We begin with a 64-residue minibinder whose three helices gather around a helix of the target and the loops on either side of it. The target is a DUF3883 domain-containing protein.

Here is the target sequence: MLEELKYFKLAKELNDEHHDLLIEKKLHFRGNKNSVSLISLAKETAEKGVPNIKEKEKAESILHNQIILEEPKRDTPEKVLQAWIILDAMRNNGKLPFKENLTFITSELVFANKEEYQLSKPNRDIRNDVLAIDNDNNLCIIELKYSRVNEVKKQTIEFEKVVKNETEFFHQLVLLYTNQKWNGSIRKIAVWPNTKGKARTQEYADVEEVNYSQNGNDFSF

And here is the starting binder: MWYDYLDRLSPADKELFQDFLNAHYRAWRREERAAGRGGRSDISEADLDRLVYQAIAELERAKQ

Predicted starting complex, target first:
Amino acid sequence: MLEELKYFKLAKELNDEHHDLLIEKKLHFRGNKNSVSLISLAKETAEKGVPNIKEKEKAESILHNQIILEEPKRDTPEKVLQAWIILDAMRNNGKLPFKENLTFITSELVFANKEEYQLSKPNRDIRNDVLAIDNDNNLCIIELKYSRVNEVKKQTIEFEKVVKNETEFFHQLVLLYTNQKWNGSIRKIAVWPNTKGKARTQEYADVEEVNYSQNGNDFSF
Amino acid sequence: MWYDYLDRLSPADKELFQDFLNAHYRAWRREERAAGRGGRSDISEADLDRLVYQAIAELERAKQ
Repeated sequence: MLEELKYFKLAKELNDEHHDLLIEKKLHFRGNKNSVSLISLAKETAEKGVPNIKEKEKAESILHNQIILEEPKRDTPEKVLQAWIILDAMRNNGKLPFKENLTFITSELVFANKEEYQLSKPNRDIRNDVLAIDNDNNLCIIELKYSRVNEVKKQTIEFEKVVKNETEFFHQLVLLYTNQKWNGSIRKIAVWPNTKGKARTQEYADVEEVNYSQNGNDFSF
Repeated sequence: MWYDYLDRLSPADKELFQDFLNAHYRAWRREERAAGRGGRSDISEADLDRLVYQAIAELERAKQ
């Protein structure tokens, strides 16, 4: 197993071992390359939590004692949507709430930019909102928006370049989280609001679309 | 490590600890911003430990 997956494995173990408590408290352990974060999925505290956890015992103490650091946040609609989707997946055996049942892998996956990625924008880091796998073992790059803008489709295309340059990492991550073997194929999916009668641009035709409706604090797809 | 100490706190003392911890965390963020350091998004493991011990000390003083 690649060293970069050490904390993804730790986060998976913590989520599996503390599943019911995490759902009750609307919390989630998110792995990254250098540490685990405990994050809040509650609407009023989305993206609040504790970063830089490197030990299982520390993670468990933070969870059991409900240590949540308050952030001076600008709540973004996309972060609220993301948190809702993750919590729903936790409640539904890892299946995302879309019409097609995709298996959730992780969220907020970040890569430092590298020249070989050939990204079109000069960014220090590149980030993916939601990663999933389908029943045919295609990897699904999912990006979320609170409005219908082509930027979300561009984000899926840019992250695809990272995946194509980091195939061993993604093979191991998918197997670790889902016990599915990635077939090497990639789907790109934009998730954005359903807008009645509004014309859409047809740019990026190879990016699939999932439309959602919002009723108060809930989403439907 | 602070794990055993926190596990033994009453629910009321845990709430007070949380208030102290977050007050220290807000102060830490202000200091980081004033110093011009770009690491505001993530607190280090060592800094988190320091803030936890500061909150414990404040809790102990409040209980005297």

Every structure and outcome I describe comes from computational prediction rather than measurement, so real binding may differ.

The binder's first helix lies against the target's helix, around K58, S61 and N65. Its second follows the target from N65 along a loop to P72. A binder loop then passes the target's P51 and N52, and the third helix brings acidic side chains to K58. Each candidate is made from the running best and compared with it, and for now that is the starting design.

Let's start with K14->R, in the second helix, where the lysine hydrogen bonds to the target's N65. When this mutation is modeled, the complex is essentially unaffected, and we keep lysine. Arginine makes the same bond, so either donor seems to serve. Elsewhere, the binder's Y3 loses its hydrogen bond to the target's E55.

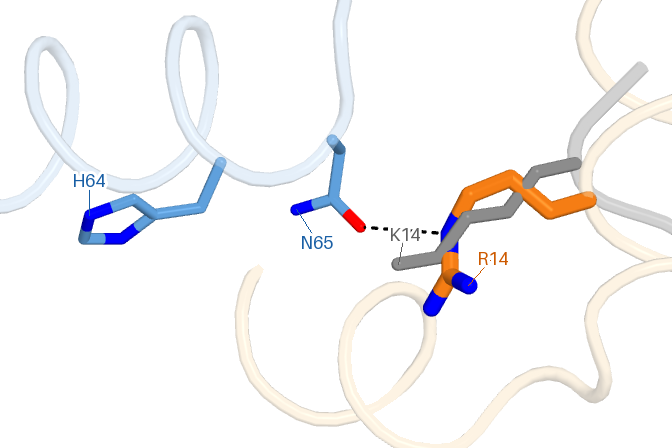
K14->R near the target's H64 and N65, with the old side chain gray, the new one orange and target residues blue. Dashes in these pictures mark polar contacts in a single prediction; the text goes by what most predictions agree on, which may be fewer bonds.

Next is W2->F, in the first helix. The tryptophan rests against the target's K58, I62 and I67. For predicted binding, this mutation is harmful, so W2 stays. Phenylalanine finds no lasting contact, and several other interactions rearrange. The smaller ring probably cannot span the surface that tryptophan covers.

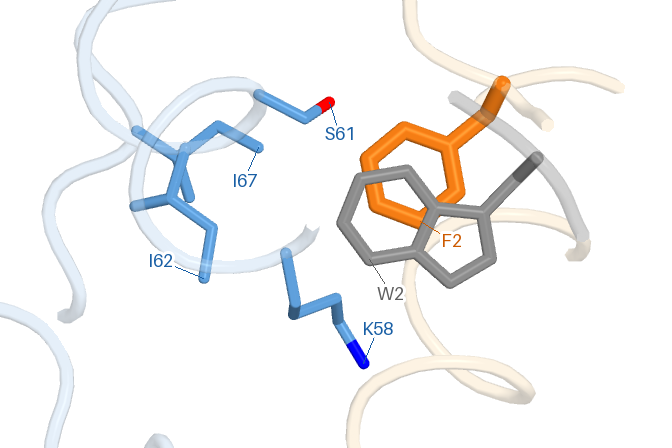
W2->F beside the target's K58, S61, I62 and I67.

Now consider D49->A, which replaces a third-helix aspartate that forms a salt bridge with the target's K58. Introducing it sharply decreases predicted affinity, and we set it aside. The binder can no longer be placed reliably on the target. Alanine has no charge to offer the lysine, which suggests that this bridge helps fix the binder's position.

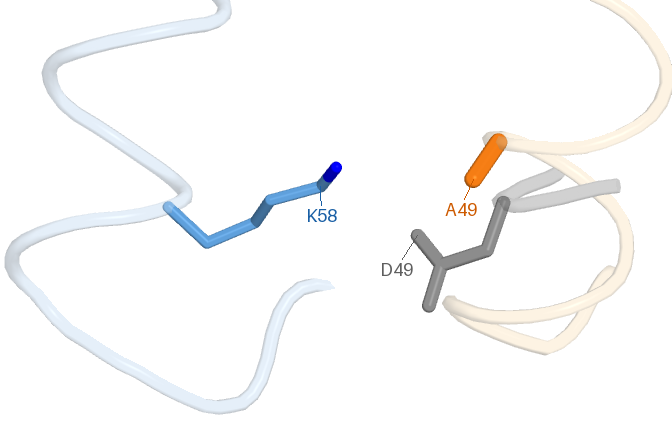
D49->A with the target's K58.

What about N22->Q? This second-helix asparagine leans on the target's E70 and hydrogen bonds to its backbone. Should the binder carry glutamine, its affinity is expected to rise, and this candidate becomes the running best. Q22 bonds to the target's backbone at both I68 and E70, although the bond from binder Y3 to target E55 is lost. The extra methylene plausibly gives the amide the reach to bridge that stretch of loop.

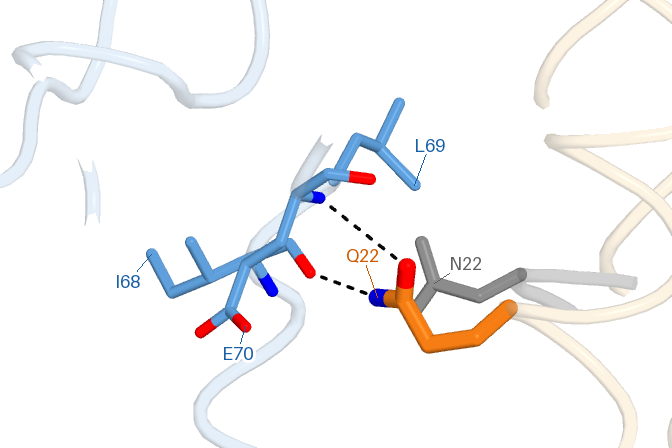
N22->Q alongside the target's I68, L69 and E70.

Next door, L21->M changes a leucine that sits against the target's I67 and L69. In the modeled complex, the mutation is destabilizing, so leucine remains. Methionine keeps I67 but loses L69, and packing gained by the binder's W2 and Y25 does not compensate. A branched side chain may fit between these two hydrophobic residues better than a flexible, linear one.

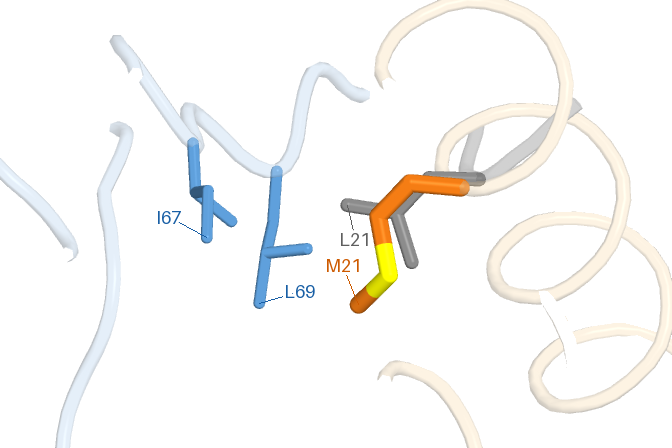
L21->M with the target's I67 and L69.

In the binder's loop we try I43->N. The isoleucine packs against the target's P51, while its backbone hydrogen bonds to N52. For binding, the mutation is predicted to be very harmful, and it is dropped. Asparagine holds neither contact, though the binder's L48 now meets the target's V50. My inference is that nonpolar packing on the proline keeps the loop in place for its backbone bond.

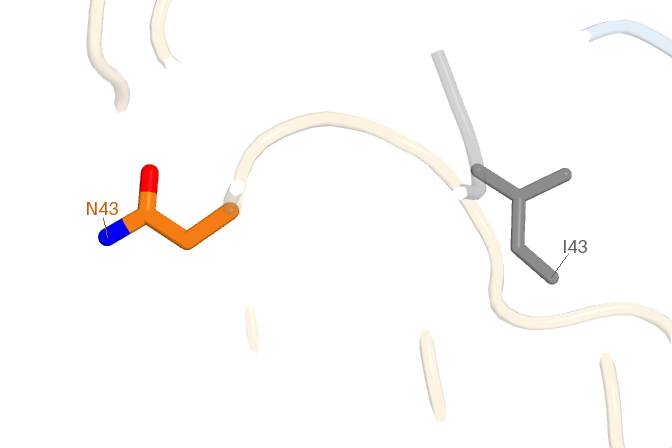
I43->N, with the old binder laid onto the new pose and no target residue near enough to draw.

R29->H takes us back to the second helix, where the arginine in the running best lies along the target's E71 and forms a salt bridge with it. Introducing histidine lowers the computed affinity, so we keep arginine. Histidine still touches E71, but the bridge is gone, as we might expect from a shorter, mostly neutral side chain.

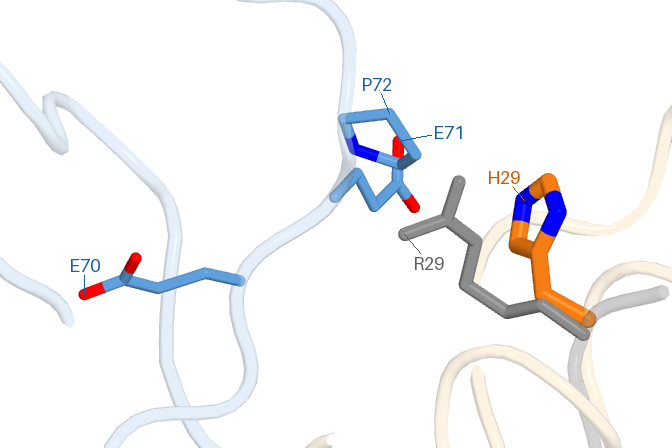
R29->H near the target's E70, E71 and P72.

Now L48->F, in the third helix. The leucine only grazes a patch formed by the target's V50, K58, I62 and L69. With phenylalanine here, affinity is predicted to rise, and we carry the mutation forward alongside Q22. The ring packs against that whole patch and reaches I67 too. It appears to fill a largely hydrophobic hollow that leucine leaves partly empty.

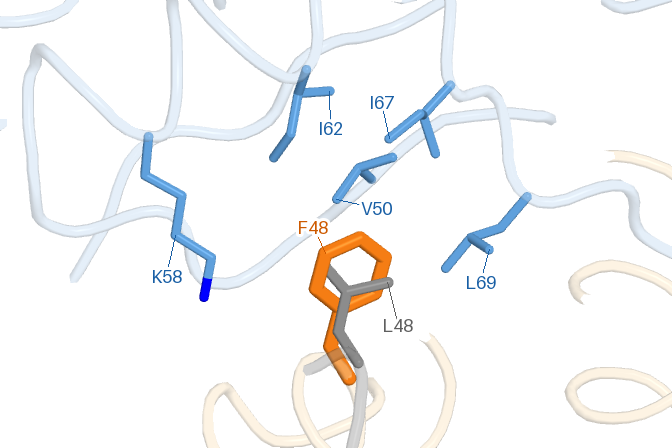
L48->F among the target's V50, K58, I62, I67 and L69.

Our next candidate is a pair, Y3->W/F17->R. The tyrosine lies over the target's E57, K58 and S61, and the phenylalanine contacts its I67. When the pair is modeled, the complex is destabilized, and neither mutation is kept. W3 loses E57, while R17 still touches I67 and adds a hydrogen bond to the backbone of N65. A charge beside hydrophobic I67 may be costly, but we cannot separate that from the change of ring.

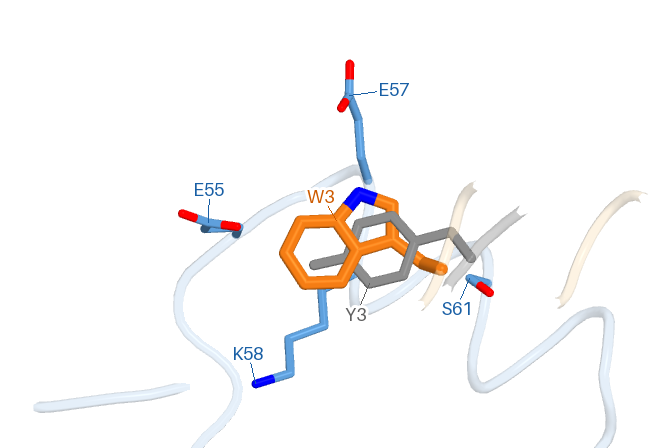
Y3->W with the target's E55, E57, K58 and S61.

I43->T/F48->W alters both the loop residue on the target's P51 and the ring in its hydrophobic hollow. For predicted binding, the combination is severely harmful, and the running best stands. No dependable arrangement emerges, so we have no new contacts to read. Threonine may be too polar, tryptophan too bulky, or both.

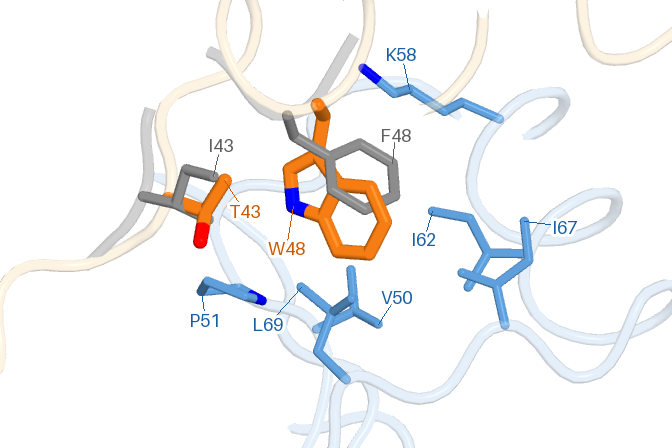
I43->T/F48->W with the target's V50, P51, K58, I62, I67 and L69.

With D49->E we return to the aspartate paired with the target's K58, keeping the charge and adding a methylene. Introducing glutamate greatly decreases predicted affinity, so aspartate stays. Yet the salt bridge is still there, and the contacts do not explain the loss. Perhaps the longer side chain has to strain to make the same pairing.

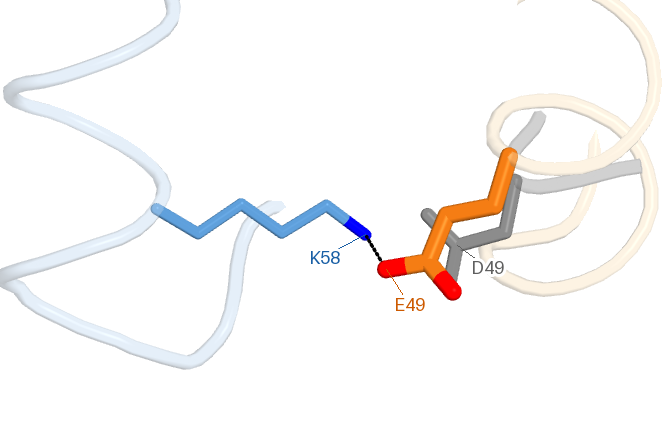
D49->E with the target's K58.

Now take Q18->N/R40->E. The glutamine, in the second helix, hydrogen bonds to the target's backbone at N65 and Q66, while the arginine, in the loop, has no persistent partner on the target. Should the binder carry both mutations, its affinity is expected to rise, making this the running best. N18 keeps only the bond to N65, E40 likewise has no regular partner, and the binder's D7 gains a hydrogen bond to the target's S61. That bond or the altered loop charge might help, but neither mutation can take the credit alone.

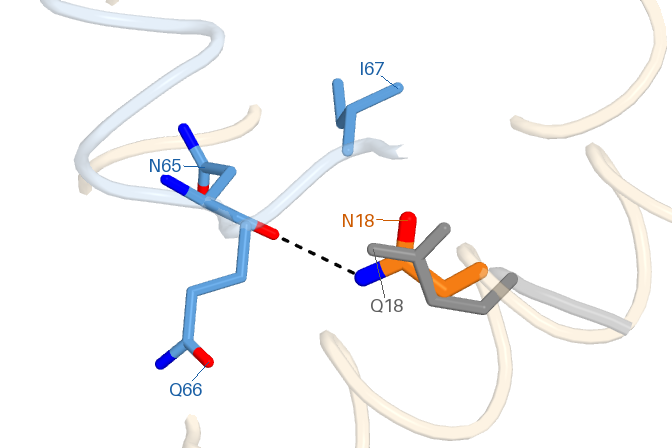
Q18->N beside the target's N65, Q66 and I67.

In Y3->T/S44->P, we replace a tyrosine that covers the target's E57, K58 and S61 and currently bonds to E55, along with a loop serine that brushes the target's N52. The modeled complex is about as stable as before, and we adopt neither change. T3 touches the same helical residues and bonds to E57 instead, while P44 remains peripheral. The target's K58 gains contact with the binder's M1 and loses it with F48. These exchanges may roughly cancel.

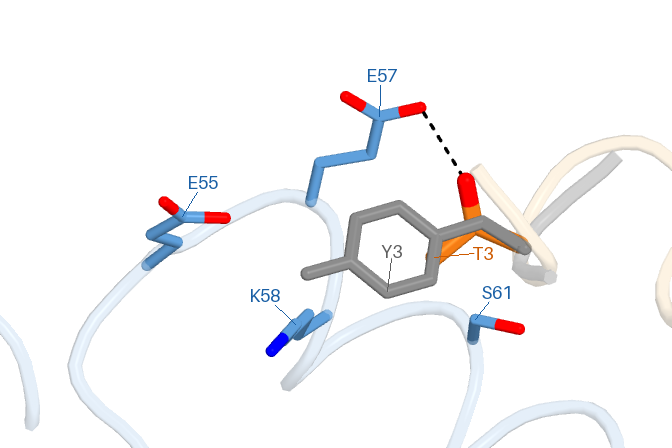
Y3->T with the target's E55, E57, K58 and S61.

Next comes L6->D/F48->Q. The first-helix leucine only skims the target's S61, N65 and I67, while the phenylalanine occupies the hollow. For binding, this pair is computed to be very damaging, and we leave it behind. The binder's placement becomes uncertain. Both mutations make hydrophobic positions polar, so lost packing is a likely cause, though either could be responsible.

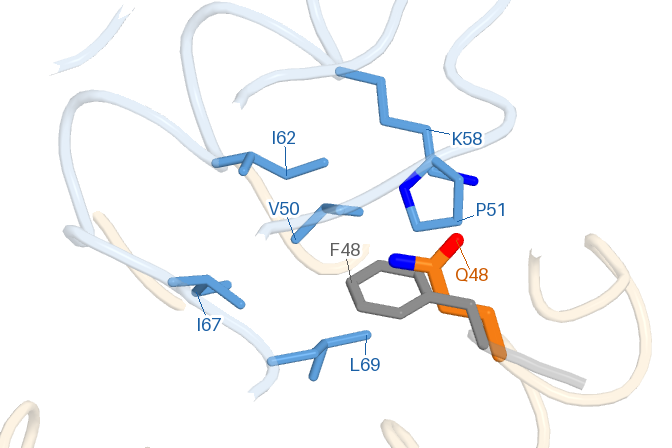
F48->Q, laid onto the earlier design's pose, with the target's V50, P51, K58, I62, I67 and L69.

I43->V revisits the isoleucine that meets the target's P51 and N52. Introducing valine leaves predicted affinity about unchanged, and the running best keeps isoleucine. Valine preserves both the packing and the backbone hydrogen bond. Set beside asparagine, this suggests that a branched, nonpolar side chain matters more here than one extra carbon.

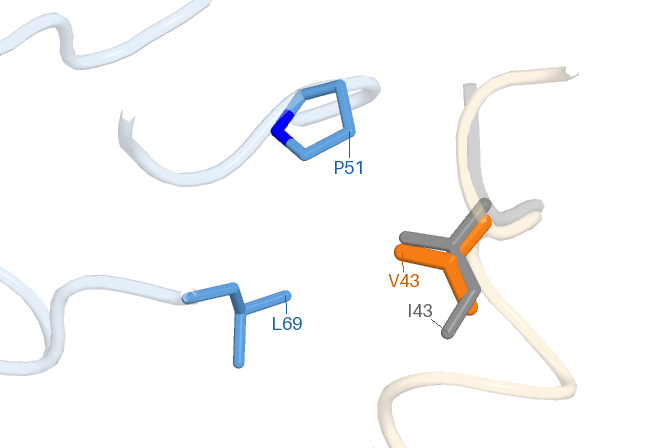
I43->V near the target's P51 and L69.

Then we have N18->Y/R29->N, changing the asparagine bonded to the target's N65 backbone and the arginine paired with its E71. If the binder carries these, its affinity is predicted to hold roughly steady, so the running best is unchanged. Y18 hydrogen bonds to the target's E70 and the backbone of I68, while N29 hardly reaches E71, and contacts shift around the binder's L6, D7 and F17. Given the histidine result, tyrosine may be offsetting a lost salt bridge, but this pair cannot establish that.

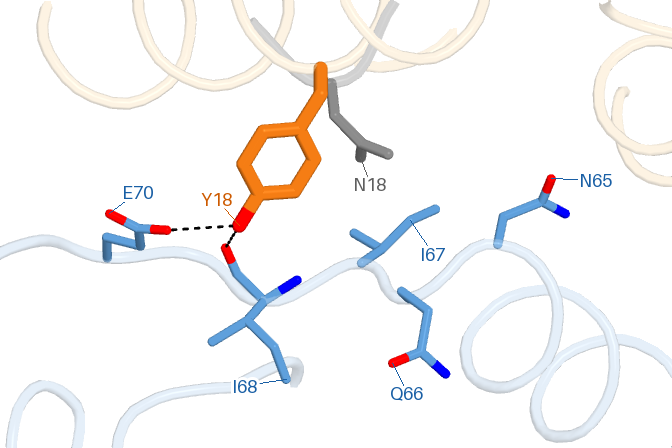
N18->Y alongside the target's N65, Q66, I67, I68 and E70.

Consider L6->S on its own. Recall that this leucine makes only glancing contact with the target's S61, N65 and I67. When serine is modeled there, the complex is strongly destabilized, and we retain leucine. The binder has no trustworthy position on the target. Such light contacts hardly explain that; leucine may instead brace the binder's own helices behind the interface.

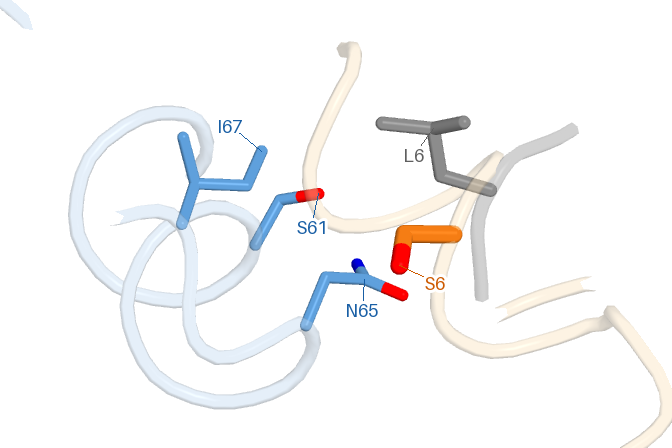
L6->S, laid onto the earlier design's pose, with the target's S61, N65 and I67.

Y3->I/F48->Y changes the tyrosine on the target's E55, E57, K58 and S61, together with the phenylalanine in the hollow. For predicted binding, the pair is very harmful, and it is not kept. I3 retains the packing but loses the E55 bond. Y48 hydrogen bonds to the target's I67 backbone but stops packing against K58 and I67. The binder's D7 and N18 also lose their bonds to the target's S61 and N65, respectively. Accommodating the hydroxyl may shift the interface, although the isoleucine could contribute too.

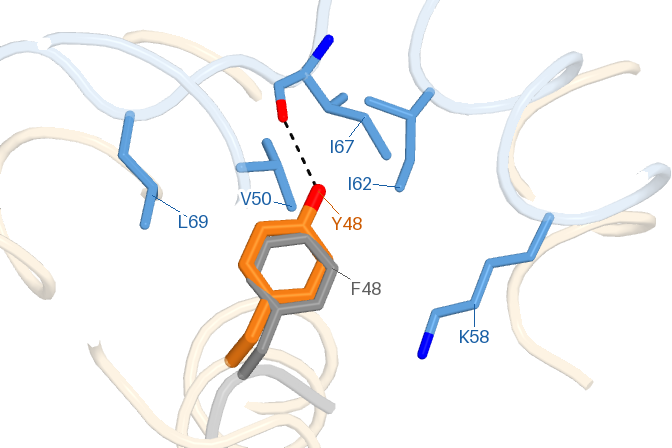
F48->Y among the target's V50, K58, I62, I67 and L69.

The best design overall therefore carries Q18->N/N22->Q/R40->E/L48->F. It is predicted to bind far better than the start, and its interface is modeled with confidence.

Here is its sequence: MWYDYLDRLSPADKELFNDFLQAHYRAWRREERAAGRGGESDISEADFDRLVYQAIAELERAKQ

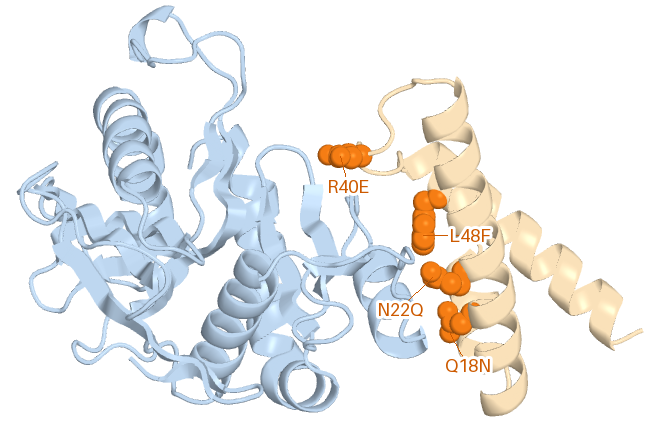
The whole final complex, with the target pale blue, the binder pale orange and side chains that differ from the start as orange spheres.

So what does this target want from a binder? The predictions favor well-fitted hydrophobic packing: phenylalanine at binder position 48 for the hollow lined by the target's V50, I62, I67 and L69, tryptophan at 2 against its K58 and I62, and leucine at 21 across its I67 and L69. They favor isoleucine or valine at 43 over the target's P51, and leucine at 6, despite how little of the target it touches.

Around that packing, they favor polar side chains of suitable reach: aspartate at binder position 49 for the target's K58, arginine at 29 for its E71, and glutamine at 22 for its loop backbone. Asparagine at 18 and glutamate at 40 are supported only as a pair. Position 14 accepts lysine or arginine, and positions 3 and 18 show some latitude in combination with other changes.

The predictions argue against making positions 6 or 43 polar, shrinking the ring at 2, using methionine at 21, and removing or lengthening the acid at 49. Every candidate that replaces F48 also fares much worse, though each carries a second mutation. On this surface, even a chemically conservative change has to match the size and reach of the site.